User: The target is a putative gamma-glutamylcyclotransferase from Gammaproteobacteria.

Target sequence: MSAHLFTYGTLEVPEVFAAITGRQITGFAAKLPGYARYYLQGAAYPGIVTMPGASLQGTLYLDLDATTHKKIDHYEDTCYEKRQVTVRLDDGQELTALAYVIPEDKSHLLSSRRWDRQQFIEQHLENFLRYLR

Starting minibinder: SNSNRKRYTPLEVLQKLNLPPKVLKVLMLRYVESGKEDEEVEKAAKRLVEVFQEIFDAPGKNDDPLLDKIEEAERLLEVIASRV

In silico complex, binder last:
Amino acid sequence: MSAHLFTYGTLEVPEVFAAITGRQITGFAAKLPGYARYYLQGAAYPGIVTMPGASLQGTLYLDLDATTHKKIDHYEDTCYEKRQVTVRLDDGQELTALAYVIPEDKSHLLSSRRWDRQQFIEQHLENFLRYLR
Amino acid sequence: SNSNRKRYTPLEVLQKLNLPPKVLKVLMLRYVESGKEDEEVEKAAKRLVEVFQEIFDAPGKNDDPLLDKIEEAERLLEVIASRV
Repeated sequence: MSAHLFTYGTLEVPEVFAAITGRQITGFAAKLPGYARYYLQGAAYPGIVTMPGASLQGTLYLDLDATTHKKIDHYEDTCYEKRQVTVRLDDGQELTALAYVIPEDKSHLLSSRRWDRQQFIEQHLENFLRYLR
Repeated sequence: SNSNRKRYTPLEVLQKLNLPPKVLKVLMLRYVESGKEDEEVEKAAKRLVEVFQEIFDAPGKNDDPLLDKIEEAERLLEVIASRV
């Protein structure tokens, strides 16, 4: 069974997505209302948690097959819950997708630092990818 | 070689420690899917898990011994990556 996946962190980087899944898939800009994005405590990668009134920008991958979802599940930490969410595309279209979220009762795993994609790209991306190419 | 060791903040050290376990997960999935039996991969993976445990168990999180463990982890990842 295929399903859409909304990403908001390291998997938004095409080279990371390809390294994890073996697939080069074009993602689409999308917005996820009702969630906020922070670094996990001490980590170079983020999590998201429910926050009324908030919204965040991410990347939507359409119709990922079961094998691709399994590879992504294996990559992700166990602290995430894979949850159905509604995302909005730039043209206003709404789609149902899966997203990895931090459950509200685990919000202590998040730091107070807002995610900085440029920091990941500058400080960690090359070191991460050098082993996976 | 990378002879000039940079001093890192405690947060920077933790961030460098969190990525190698994710890389290992990816490489070991590839290894399993390949169907290969490679003694050097398995030896390196076993040592790498021990290195992660040593890092997890270490008191203090921002000194030179942890940076040495990060470097060892990176060398072990290179062994695995070159063979899978």

Advisor: Every structure and binding outcome here is a prediction, with no measured affinity behind it.

User: What do Gln15Met, Asn18Phe and Leu19Ile do together in the binder's first helix?

Advisor: They give a poorer predicted binder, so the starting design remains the parent. Gln15 hydrogen-bonds to target Gly42, Ala43 and Gln119, and Asn18 to the Ala43 backbone; their replacements only pack against the surface. Ile19 keeps target His124 and Phe128 but loses Ala44 and Phe120. Lost polar contacts or looser packing could be responsible, and this step cannot separate them.

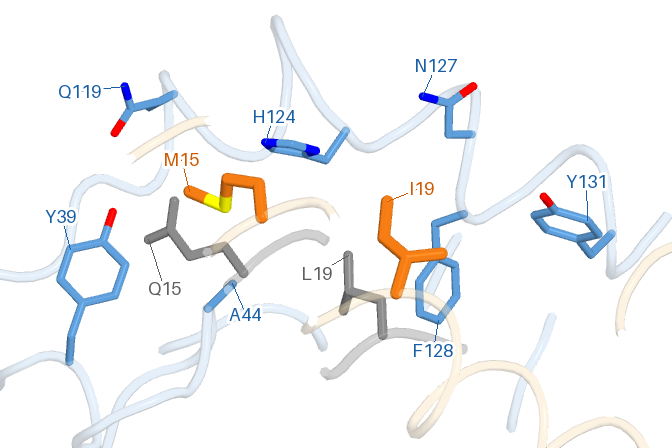
Gln15Met and Leu19Ile near target Ala44, Gln119, His124 and Phe128, with old side chains gray, new ones orange and target residues blue. Dashes in these pictures mark polar contacts in a single prediction; the text goes by what most predictions agree on, which may be fewer bonds.

User: What about Gln15Thr and Arg30Ser, with Ala81Lys in the third helix?

Advisor: The calculation strongly disfavors them, and they are dropped. In the parent, Gln15 lies along the target's Gly42 loop, Arg30 hydrogen-bonds to the backbone of target Ala19 and Leu132, and Ala81 rests against target Tyr131. The variant cannot be placed reliably, so no single substitution can be blamed.

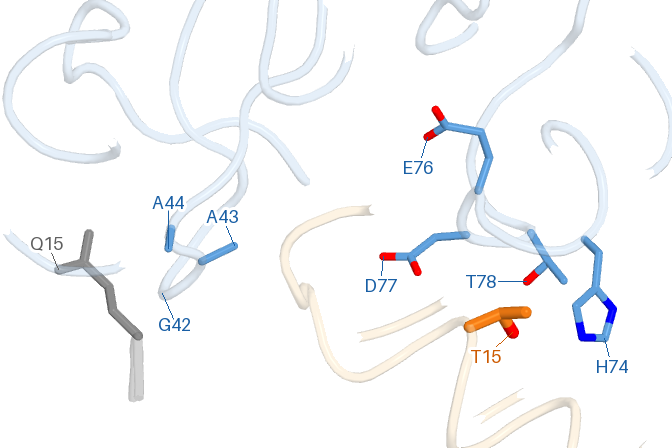
Gln15Thr, with the variant overlaid on the parent's pose and target residues including Gly42, Ala43 and Ala44.

User: And Leu11Glu and Pro21Ile in the first helix, with Arg75Glu in the third?

Advisor: This is a better predicted binder and becomes the parent. Leu11 lies against target Gly42 and Arg113, whereas Glu11 only grazes Gly42. Binder positions 21 and 75 make no lasting contact before or after. Binder Lys25 trades its salt bridge with target Asp77 for hydrogen bonds to the His74 and Glu76 backbone. Removing a proline may steady the helix, but that substitution is not isolated.

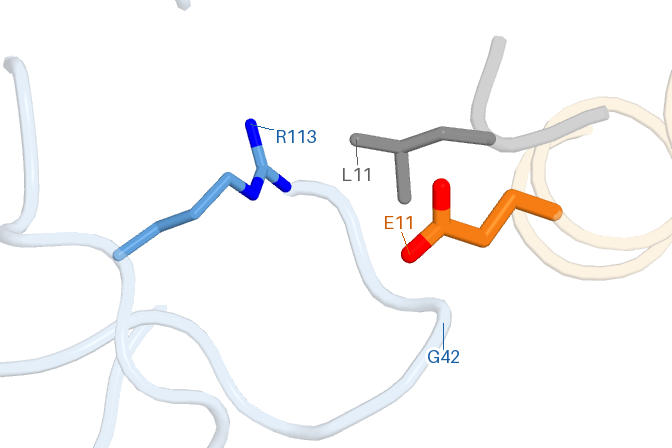
Leu11Glu beside target Gly42 and Arg113.

User: How does Pro20Asp fare in the first helix?

Advisor: It is strongly favored by the calculation and is carried forward. Pro20 has no stable contact and Asp20 merely brushes target Asn127, which hardly explains so large a gain. Proline lacks a backbone amide hydrogen, so replacing it plausibly regularizes the helix bearing most of the interface. In this new parent, binder Glu11 also forms a salt bridge with target Arg113.

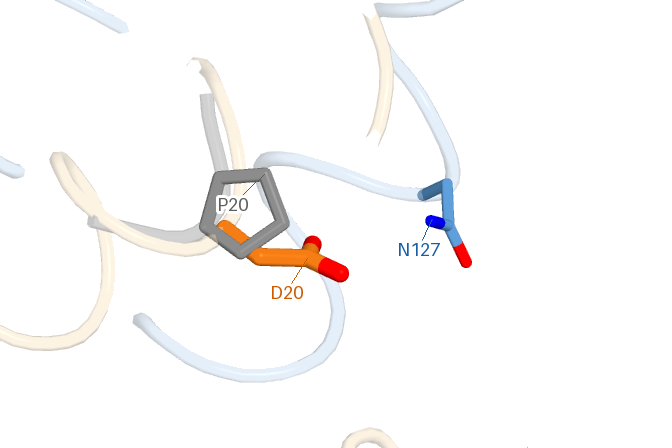
Pro20Asp beside target Asn127.

User: What happens with Val23Ala, a turn further along?

Advisor: Predicted binding is about level, and the parent keeps valine. Val23 nestles against target Phe128, Tyr131 and Leu132, while alanine reaches only Phe128. Binder Lys22 now also meets Phe128, perhaps offsetting the loss.

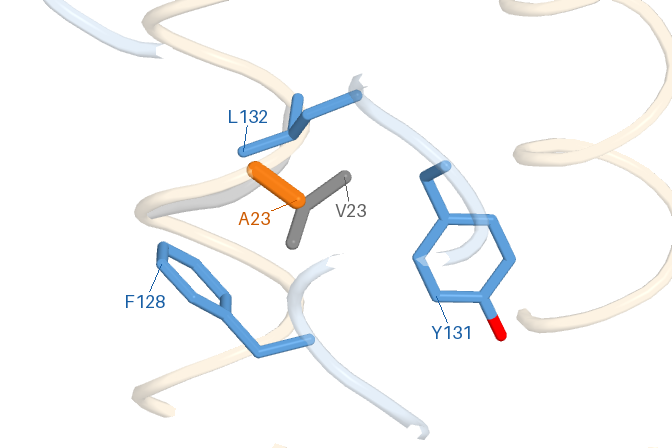
Val23Ala with target Phe128, Tyr131 and Leu132.

User: And Lys22Thr, next door?

Advisor: That makes a poorer predicted binder, so lysine stays. Lys22 stretches along target Tyr45 and Tyr75, hydrogen-bonds to the Tyr75 backbone and pairs with Asp77. Threonine touches Tyr75 and Phe128 but loses those polar interactions. The site seems to suit a long hydrocarbon stem with a positive tip.

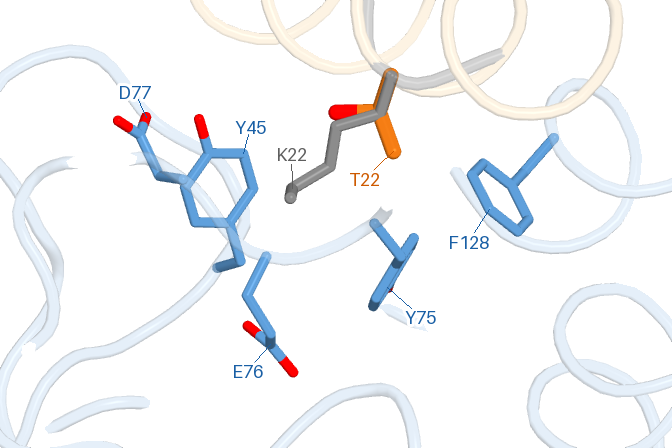
Lys22Thr among target Tyr45, Tyr75, Asp77 and Phe128.

User: What does Ser1Asn do at the binder's amino terminus?

Advisor: The calculation has no real preference, and the parent stands. Neither residue makes a persistent target contact from this loop.

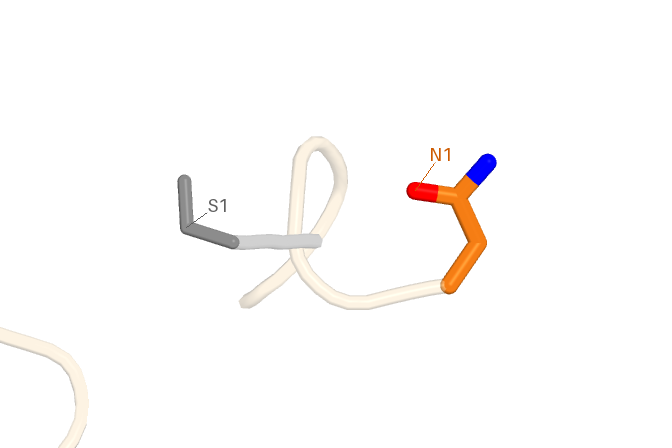
Ser1Asn, with the parent overlaid on the new pose and no target residue close enough to draw.

User: How about Leu14Ser, Leu29Phe and Arg30His along the first helix?

Advisor: The set is disfavored by the calculation and is not kept. Ser14 stays against target Gly42 and adds a hydrogen bond to its backbone. Phe29 meets target Lys71 and His74, as leucine does. His30 only skims target Ala19 and Ile20, losing arginine's hydrogen bonds to the Ala19 and Leu132 backbone. Its shorter reach is a plausible cause, though the other substitutions may contribute.

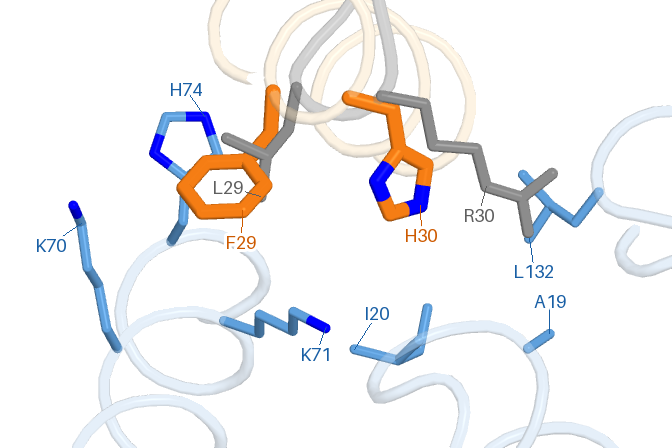
Leu29Phe and Arg30His with target Ala19, Ile20, Lys71, His74 and Leu132.

User: What about Pro59Ala in a binder loop?

Advisor: It is a comparable predicted binder and is not adopted. Neither residue engages the target. Unlike Pro20, this proline lies outside the binding helix, which may be why replacing it matters little.

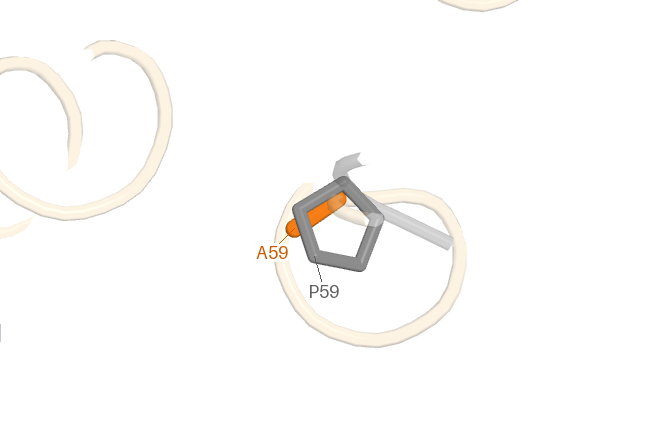
Pro59Ala, with no target residue nearby.

User: And Glu54Arg in the second helix?

Advisor: Predicted binding hardly moves, so Glu54 stays. The charge reverses, but neither side chain has a steady partner on the target.

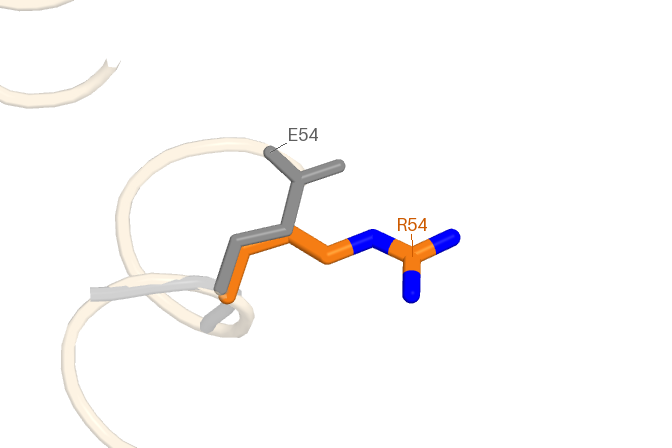
Glu54Arg, with no target residue in view.

User: What comes of Lys36Arg, Glu39Lys and Gly60Asp together?

Advisor: The calculation neither favors nor disfavors this step, and the parent is unchanged. Binder positions 36 and 60 sit in loops and 39 in the second helix, all without lasting target contact in either design.

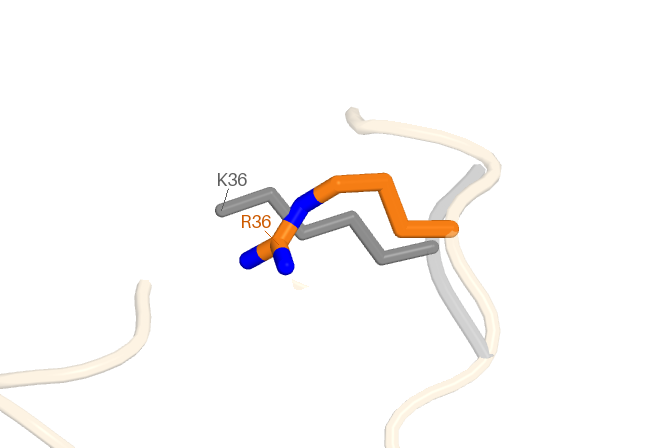
Lys36Arg, with no target residue close enough to show.

User: What does Gly60Asp do alone?

Advisor: It leaves predicted binding much the same and is set aside. The loop position still makes no stable contact. Elsewhere, binder Glu11 loses its salt bridge with target Arg113, suggesting that this pairing is dispensable.

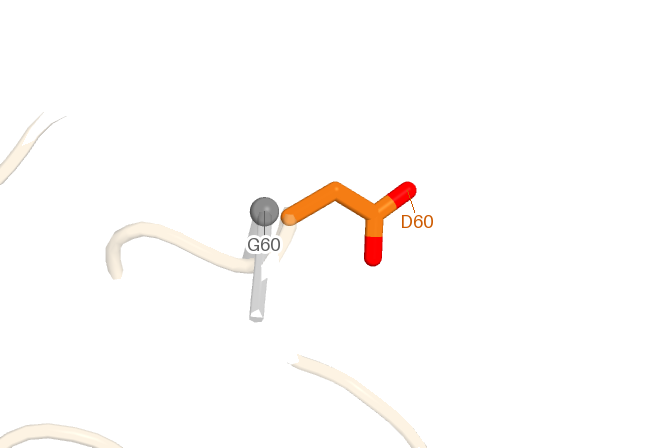
Gly60Asp, with no target residue nearby.

User: And Glu39Lys alone?

Advisor: The variant is a similar predicted binder, and Glu39 remains. Neither charge finds a regular target partner from this part of the second helix.

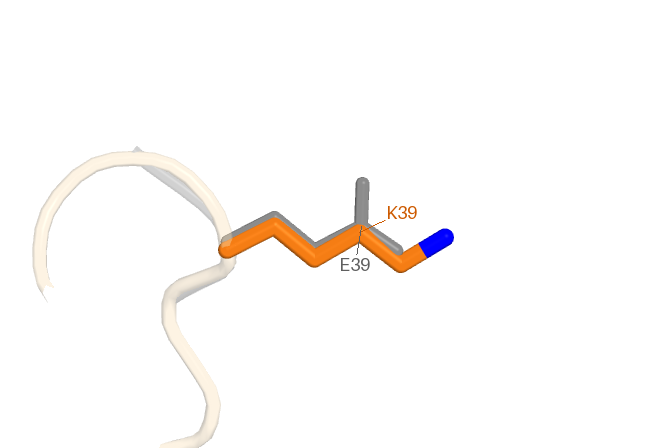
Glu39Lys, with no target residue in view.

User: What if Val23Ala and Glu39Lys join the loop substitution Ala58Gly?

Advisor: The calculation rates them about even with the parent, which is retained. Ala23 again keeps target Phe128 while giving up Tyr131 and Leu132, and binder Lys22 again picks up Phe128. Binder positions 39 and 58 stay outside the interface.

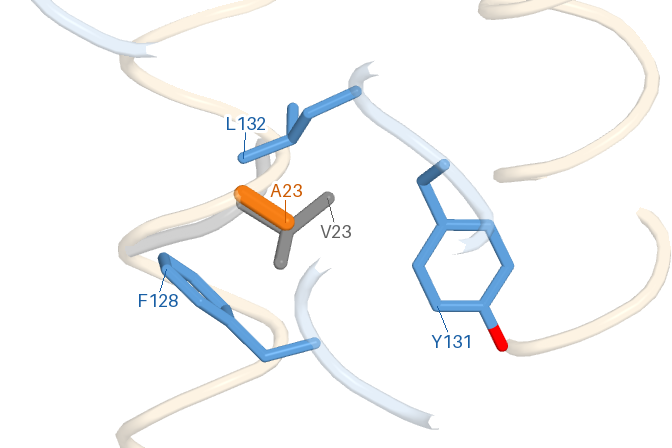
Val23Ala beside target Phe128, Tyr131 and Leu132.

User: How does Leu77Phe fare in the third helix?

Advisor: Predicted binding is essentially unchanged, so leucine stays. Both side chains lean on target Tyr131, and the aromatic ring finds no additional partner.

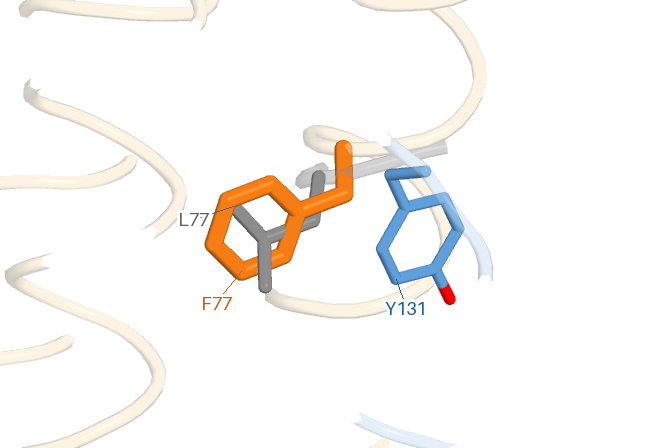
Leu77Phe next to target Tyr131.

User: What about Gln15Val in the first helix?

Advisor: It is roughly neutral in the calculation and is not carried forward. Gln15 hydrogen-bonds to the backbone of target Gly42 and Ala43. Valine loses those bonds but fits against Gly42, Ala43 and Ala44, so packing may be enough here. Binder Asn18 also loses target Tyr45, and Leu19 loses target Phe120, without an evident net cost.

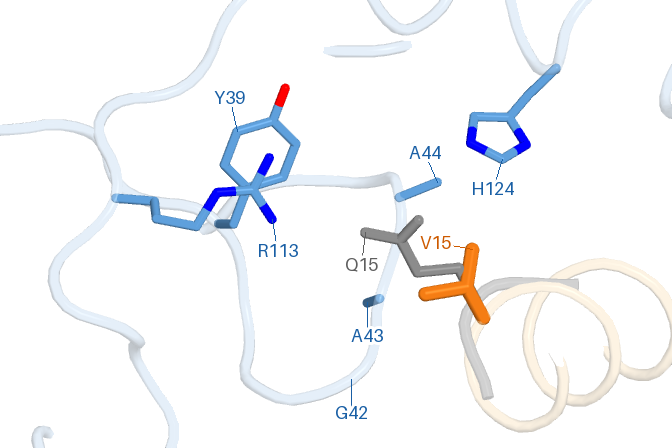
Gln15Val with target residues including Gly42, Ala43 and Ala44.

User: And Leu19Glu, in the same helix?

Advisor: This is a far poorer predicted binder, and the parent keeps leucine. Leu19 sits among target Ala44, Tyr45, Phe120, His124 and Phe128, whereas glutamate makes only glancing contact with His124 and Phe128. This largely aromatic pocket probably cannot repay the cost of stripping water from a carboxylate.

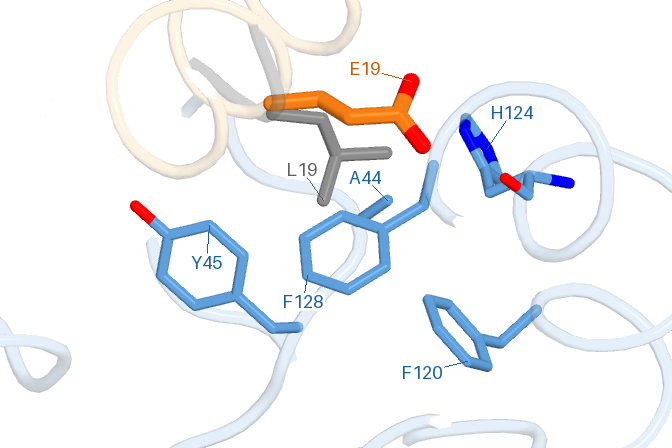
Leu19Glu among target Ala44, Tyr45, Phe120, His124 and Phe128.

User: Which design comes out best overall?

Advisor: The parent carrying Leu11Glu, Pro20Asp, Pro21Ile and Arg75Glu does. It is a far better predicted binder than the start, with a confidently modelled interface.

Final sequence: SNSNRKRYTPEEVLQKLNLDIKVLKVLMLRYVESGKEDEEVEKAAKRLVEVFQEIFDAPGKNDDPLLDKIEEAEELLEVIASRV

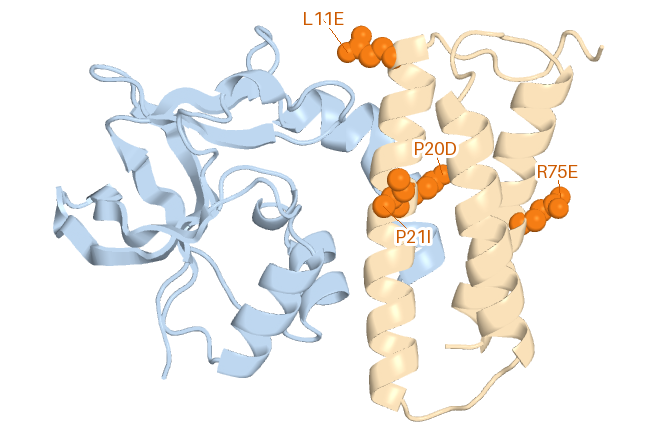
The whole final complex, with the target pale blue, the binder pale orange and side chains that differ from the start as orange spheres.

User: What does this target want from a binder?

Advisor: The predictions favor an interface carried by the binder's first helix, apparently best without prolines at positions 20 and 21, although only Pro20Asp is tested alone. They favor a hydrophobic leucine at 19 for the target's aromatic pocket, and a long, positive lysine at 22 for target Tyr45, Tyr75 and Asp77. Arginine at 30 probably helps by reaching the target backbone, though that evidence comes from combined substitutions. Binder Val26, Leu27 and Leu29 supply further nonpolar packing, but none is varied on its own.

The calculation tolerates valine at binder position 15, alanine at 23 and phenylalanine at 77, and it gains nothing from the substitutions tried in the loops and second helix. It argues against a negative charge at 19, a short neutral side chain at 22 and, less certainly, a shorter residue at 30.